# Mutating a minibinder against the methyltransferase RsmD

The target was 16S rRNA (guanine(966)-N(2))-methyltransferase RsmD from Desulfuromonadia.

Target sequence: MRIISGIARGRQLATFSGLDIRPTPDRVREAIFSILTSKLETFHGTNVLELFAGSGAQSLEALSRGAKCATLVDSGKTAAKVMIENIKRCRFEAETRVINQDVFATLPQLITMAPFDLILLDPPYHQNLLANAIEQIEHLKLLGKKGIICAESCKDESLCDFKTLRLMDERTYGSSKIHFLCLT

Starting binder sequence: SIDERLRELLWNLVSAYFQGLPTVAENAQKFLDYYRKNKDTEAGKKHREKFLIVFGGDDAEKILEEIIKKFQ

Folding the sequences together gives this model.
């Protein structure tokens, strides 16, 4: 797993294990970021939030492509260690903030850093975490006026019926579905 | 700056409140005091709005006073 484009291009990222439990493939991350580039027009000056951040690969890709800063939230102690190592490998210590805390406990605090131009979510599947997180993002008004939510789910999951958010695009990659939302 | 100070104080209050820390009343008092000095600034108006999004209602000073009283 490596950074695909930008100032950190080619940097190798650490993963959680030596096992073949596959993170999002580089090809899929490239496709997601091609779509994000089109919809955001530029990453420069953007304020990024990643919930359930894991290795931090998506935030680091955004930073490599010119994002201003990124806040990464994950409750896992191993995830926090891997994120810190990957931030160091990419040399983004000054542009990042790692919060090793439960996502839902952290969400109210994130208002002080809002608005976010890009919000990335990849929660564990089948626990209602994705819809609940997006509802809190909506309620707390964390998404900026031109901002985009990029949310991953299993392909069987539907996201609908938000009050101030609309689905702008949706793509399926294998067993995963990527949802792109913006303000109405 | 005023904006950075208000941001820090609001962060500390919200963190204490939702984590159940014993410092809720102290942090609410610190935010309230600094907000009052700066409430007519753009930073003051911005952080008042953010406070109300988190805690609800339409009167930030009244709600802050209620939080202080409740968590003393």
């Amino acid at each position: 797993m490596r950074i695909i484009s930008g100032i950190a291009r080619g940097r190798q990222l650490a993963t959680f294990s030596g096992l073949d439990i596959r993170p999002t493939p580089d090809r899929v991350r490239e496709a997601i970021f091609s779509i994000l580039t089109s919809k955001l027009e530029t990453f420069h000056g953007t304020n990024v939030l990643e919930l359930f951040a894991g290795s931090g690969a998506q935030s680091l890709e955004a930073l490599s492509r010119g994002a201003k800063c990124a806040t990464l939230v994950d409750s896992g102690k191993t995830a926090a260690k891997v994120m810190i190592e990957n931030i160091k490998r990419c040399r983004f210590e000054a542009e990042t903030r790692v919060i090793n805390q439960d996502v839902f406990a952290t969400l109210p605090q994130l208002i002080t850093m809002a608005p976010f131009d890009l919000i990335l979510l990849d929660p564990p599947y089948h626990q209602n975490l994705l819809a609940n997180a997006i509802e809190q993002i909506e309620h707390l008004k964390l998404l900026g006026k031109k901002g985009i939510i990029c949310a991953e789910s299993c392909k069987d999951e539907s996201l609908c019926d938000f009050k101030t958010l609309r689905l702008m695009d949706e793509r399926t990659y294998g067993s995963s579905k990527i949802h792109f939302l913006c303000l109405t | 700056s005023i904006d950075e100070r208000l941001r820090e104080l609001l962060w500390n209050l919200v963190s204490a409140y939702f984590q159940g820390l014993p410092t809720v009343a102290e942090n609410a008092q610190k935010f309230l005091d600094y907000y009052r000095k700066n409430k007519d600034t753009e930073a003051g108006k911005k952080h008042r709005e953010k406070f109300l999004i988190v805690f609800g209602g339409d009167d930030a000073e009244k709600i802050l006073e209620e939080i202080i009283k409740k968590f003393q």

All structures and binding changes here came from computational predictions, and none was measured.

## 1. Val14Ala

Val14, in the binder's first helix, rested against target Pro108 and Gln109. Carrying Val14Ala, the binder was predicted to interact more weakly than the starting design, which remained the incumbent. The variant could not be placed reliably on the target. Alanine was probably too short to fill the space that valine had occupied.

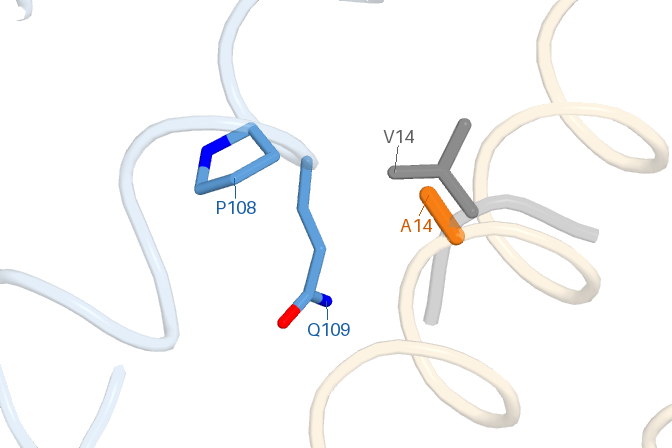
Val14Ala beside target Pro108 and Gln109, with the old side chain in gray, the new one in orange and target residues in blue. The close-ups each come from a single predicted structure, whose polar contacts are dashed; some don't hold up in repeat predictions, and the text doesn't count them.

## 2. Ile53Phe

Ile53, in the binder's third helix, packed against target Ile111 and Leu140. Predicted affinity for the Ile53Phe variant fell sharply. No dependable binding geometry emerged. Phenylalanine kept the position hydrophobic, so the trouble may have been fitting a broad, rigid ring against these aliphatic side chains.

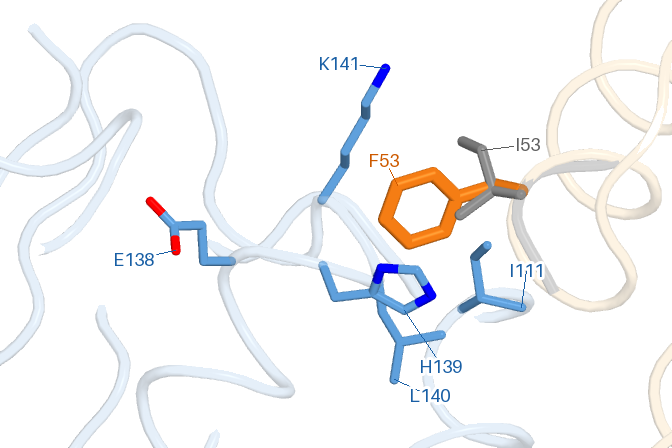
Ile53Phe overlaid on the incumbent's pose, near target Ile111, His139 and Leu140.

## 3. Leu10Phe

Leu10, in the binder's first helix, touched target Thr112. Leu10Phe greatly weakened predicted binding. The binder's placement became uncertain, perhaps because the space beside the threonine could not take an aromatic ring.

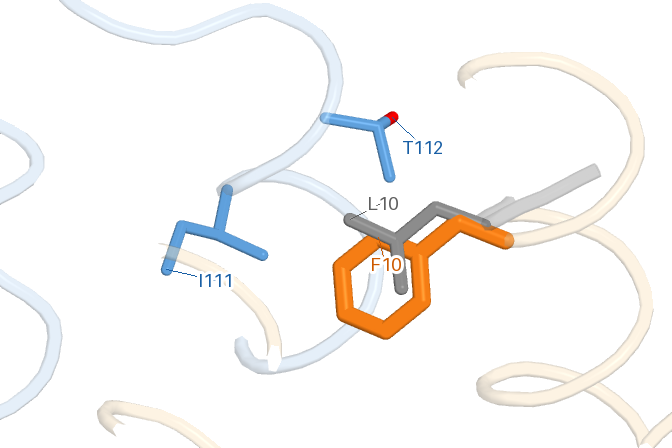
Leu10Phe with target Ile111 and Thr112.

## 4. Ile53Met

This mutation put a flexible, unbranched side chain where binder Ile53 met target Ile111 and Leu140. After Ile53Met, the binder showed a large loss in computed affinity relative to the incumbent. Its contacts could not be assigned reliably. Together with the phenylalanine result, this suggested that isoleucine's compact, branched shape mattered beyond its hydrophobicity.

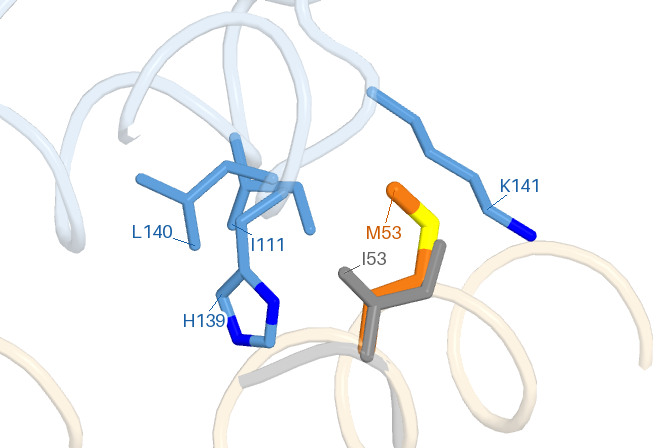
Ile53Met overlaid on the incumbent's pose, near target Ile111, His139 and Leu140.

## 5. His47Trp

His47, in the binder's third helix, had no consistent contact with the target. His47Trp likely made a better binder, according to the prediction, and the variant became the incumbent.

Trp47 lay against target Thr112, which binder Arg7, Leu10 and Trp11 already touched. The larger indole ring presumably bridged a gap that histidine could not. The gain came despite two losses elsewhere: binder Trp11 no longer touched target Ile99, and binder Lys50 gave up its hydrogen bond to the backbone of target Ala114.

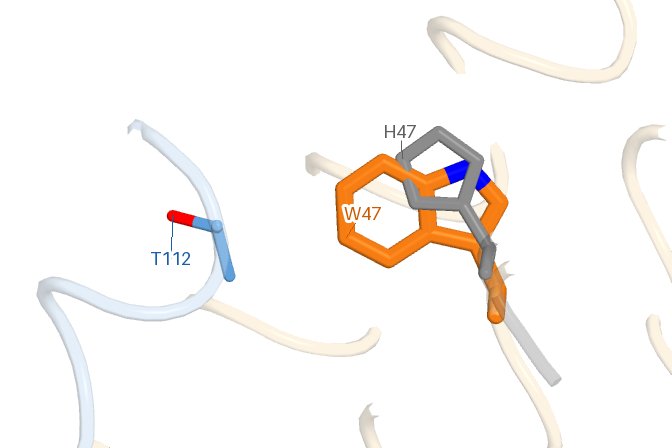
His47Trp with target Thr112.

## 6. Arg7Pro

Arg7, in the binder's first helix, leaned on target Thr112 and sat near the like charge of target Arg97. Carrying Arg7Pro, the binder formed a far weaker modelled interaction than the incumbent did.

Pro7 only grazed the threonine, although binder Lys50 regained its hydrogen bond to target Ala114. Any relief of charge repulsion was apparently outweighed by the lost packing. Proline, which lacks a backbone amide hydrogen, may also have disturbed the helix.

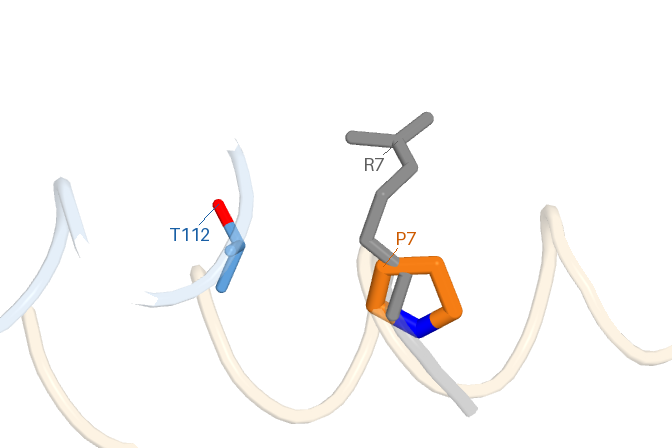
Arg7Pro with target Thr112.

## 7. Gln19His

Gln19, in the binder's first helix, formed a hydrogen bond with target Gln101. Predicted affinity for the Gln19His variant rose, and the mutation joined His47Trp in the incumbent.

His19 kept that bond, added another to target Gln109, and packed against target Gln101 and Ala105. Binder Trp11 recovered its contact with target Ile99, while binder Ser15 stopped packing against target Gln109. The imidazole probably suited this partly polar patch because it offered both hydrogen-bonding nitrogens and a flat packing face.

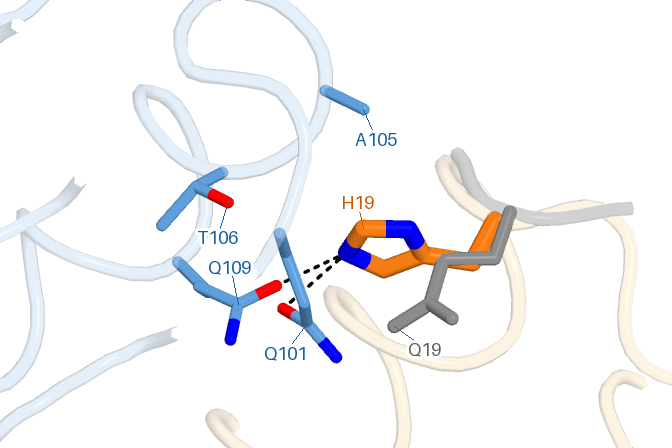
Gln19His with target Gln101, Ala105, Thr106 and Gln109.

## 8. Val14His

Binder Val14 still sat against target Pro108 and Gln109. Val14His severely weakened computed binding. The variant had no trustworthy docked arrangement. A polar ring was plausibly hard to accommodate here, since burying its nitrogens without hydrogen-bond partners would be costly.

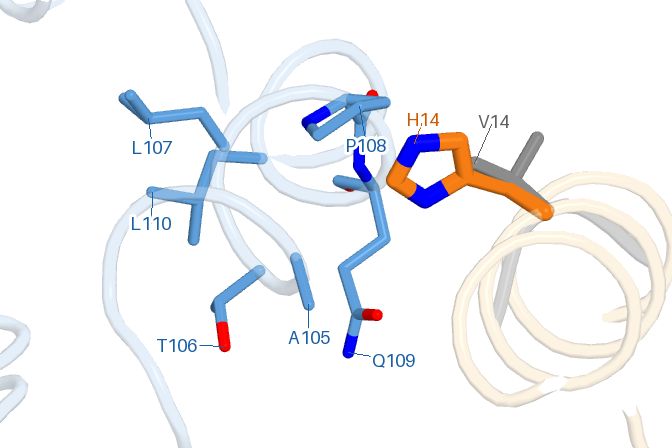
Val14His overlaid on the incumbent's pose, beside target residues Ala105 through Leu110.

## 9. Ile53Trp

In the incumbent, binder Ile53 touched target Ile111 and Leu140, and its backbone hydrogen-bonded to target His139. After Ile53Trp, the binder was expected to lose much of its affinity. The complex was too uncertain to interpret, but the bulky indole reinforced the impression of a site closely fitted to isoleucine.

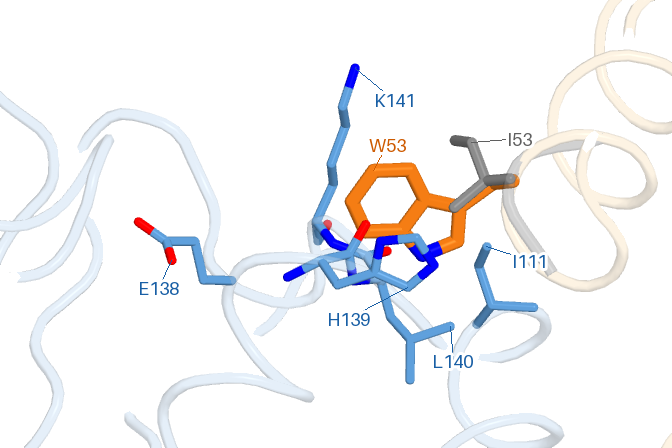
Ile53Trp overlaid on the incumbent's pose, near target Ile111, His139 and Leu140.

## 10. Leu10Phe

Binder Leu10, still touching target Thr112, was mutated again, now alongside Trp47 and His19. Leu10Phe likely gave a far poorer binder than the incumbent, by the prediction. Again no reliable placement was found, so the two retained mutations had apparently done nothing to make room for the ring.

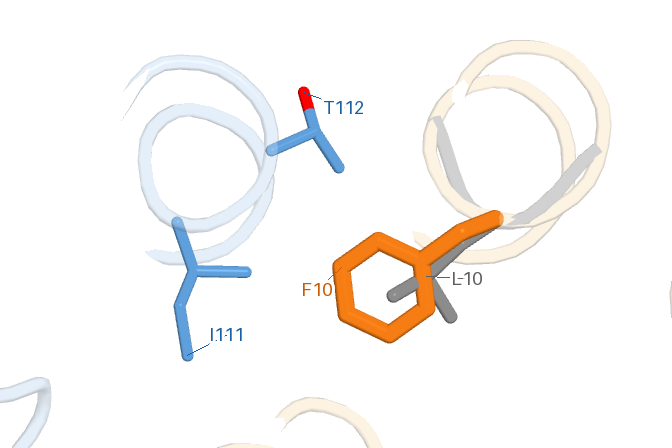
Leu10Phe overlaid on the incumbent's pose, near target Ile111 and Thr112.

## 11. Lys50Tyr

Lys50, in the binder's third helix, lay along target Ile111 and hydrogen-bonded to its backbone. Carrying Lys50Tyr, the binder had a much weaker predicted interaction than the incumbent.

Tyr50 preserved the packing but not the hydrogen bond. The missing bond may have contributed, as may the exchange of a slender, positively charged chain for a stiff, neutral ring.

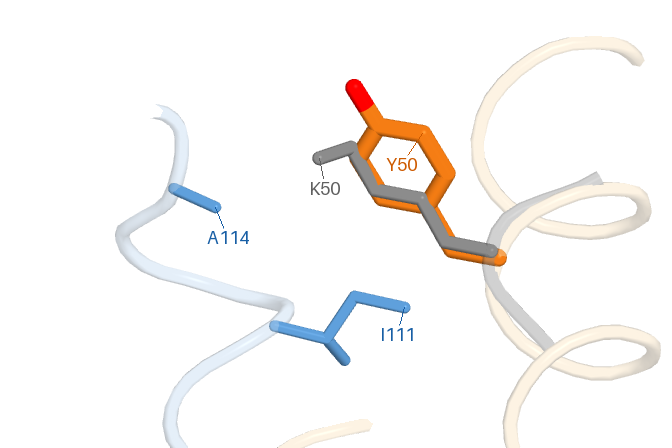
Lys50Tyr with target Ile111 and Ala114.

## 12. Lys50Trp

Tryptophan next replaced binder Lys50, with its packing and hydrogen bond at target Ile111. Predicted affinity for the Lys50Trp variant dropped steeply. Unlike the tyrosine variant, it could not be positioned with confidence, possibly because the larger ring crowded the interface.

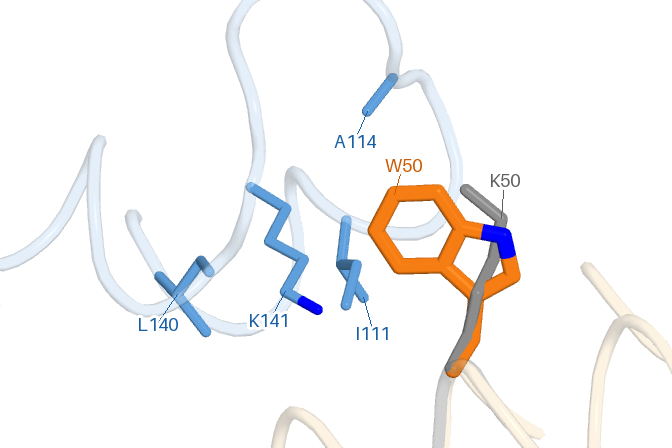
Lys50Trp overlaid on the incumbent's pose, near target Ile111, Ala114, Leu140 and Lys141.

## 13. Val14Leu

This mutation lengthened the side chain where binder Val14 met target Pro108 and Gln109. After Val14Leu, the binder showed a gain in computed affinity, and the variant became the incumbent, retaining Trp47 and His19.

Leu14 packed against target Gln109 but no longer against Pro108, so the contacts did not explain the gain. Given the alanine and histidine results, the site seemed to prefer a sizeable aliphatic group, and leucine may have filled it more comfortably.

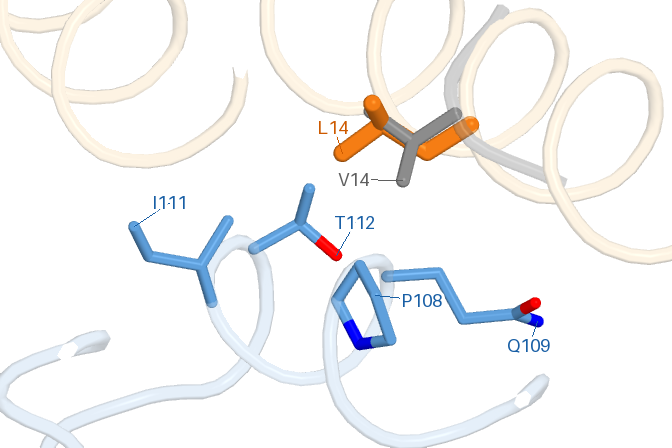
Val14Leu with target Pro108, Gln109, Ile111 and Thr112.

## 14. Lys50Trp

In the new incumbent, binder Lys50 still touched target Ile111 but lacked the hydrogen bond to its backbone. Lys50Trp greatly weakened modelled binding. The docking was again unresolved. With no such bond to lose this time, lysine's shape or charge seemed the likelier reason it was preferred.

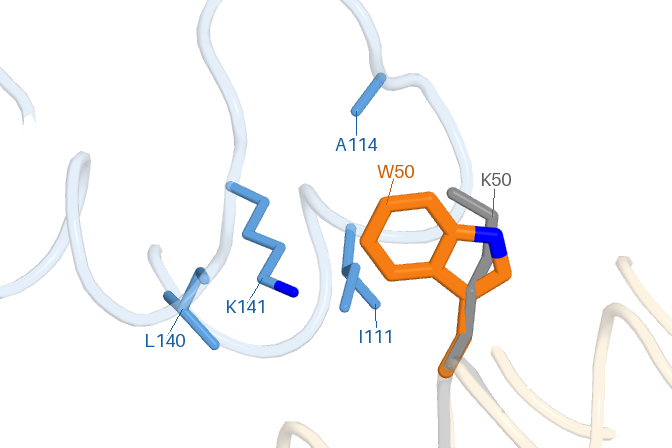
Lys50Trp overlaid on the Leu14 design's pose, near target Ile111, Ala114, Leu140 and Lys141.

## 15. Arg7Thr

Binder Arg7 rested on target Thr112. Arg7Thr was predicted to make a far poorer binder than the incumbent. No credible complex was available to show new contacts. Like proline, threonine is shorter than arginine and less favorable in a helix, so lost reach or helix stability could account for both results.

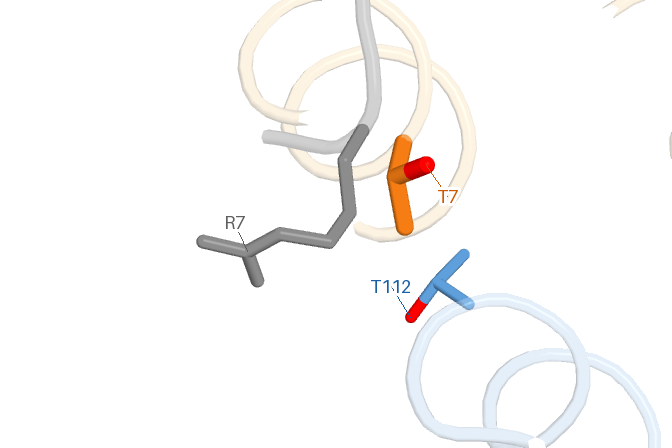
Arg7Thr overlaid on the incumbent's pose, beside target Thr112.

## The final design and what the target favored

The best design carried Val14Leu/Gln19His/His47Trp. It was predicted to bind far better than the starting design, with a confidently modelled interface.

Final binder sequence: SIDERLRELLWNLLSAYFHGLPTVAENAQKFLDYYRKNKDTEAGKKWREKFLIVFGGDDAEKILEEIIKKFQ

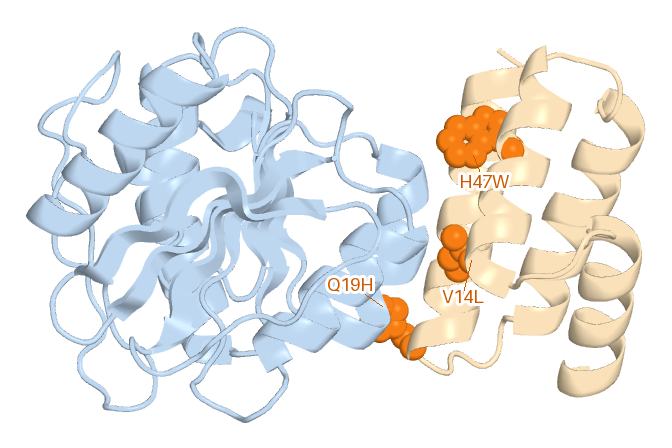
The final complex, with the target in pale blue, the binder in pale orange and the Val14Leu/Gln19His/His47Trp side chains as orange spheres.

The predictions favored two binder helices packed around target Pro108 to Met113. On the first, they preferred a long arginine at position 7 and leucine at 10 against target Thr112, leucine at 14 against target Gln109, and histidine at 19 bonding to target Gln101 and Gln109. Binder Trp11 covered target Ile99, Gln109, Thr112 and Met113, while binder Phe18 met target Pro108, though neither was mutated.

On the third helix, the predictions favored a large aromatic at 47 reaching target Thr112, a slender lysine at 50 along target Ile111, and a branched isoleucine at 53 against target Ile111 and Leu140. Binder Val54, also untested, added packing against target Ile111.

The predictions argued against proline or threonine at binder position 7, phenylalanine at 10, alanine or histidine at 14, tyrosine or tryptophan at 50, and phenylalanine, tryptophan or methionine at 53. New rings were favored where they added contacts at an unengaged or polar position, and disfavored wherever they replaced a side chain already packed against the target.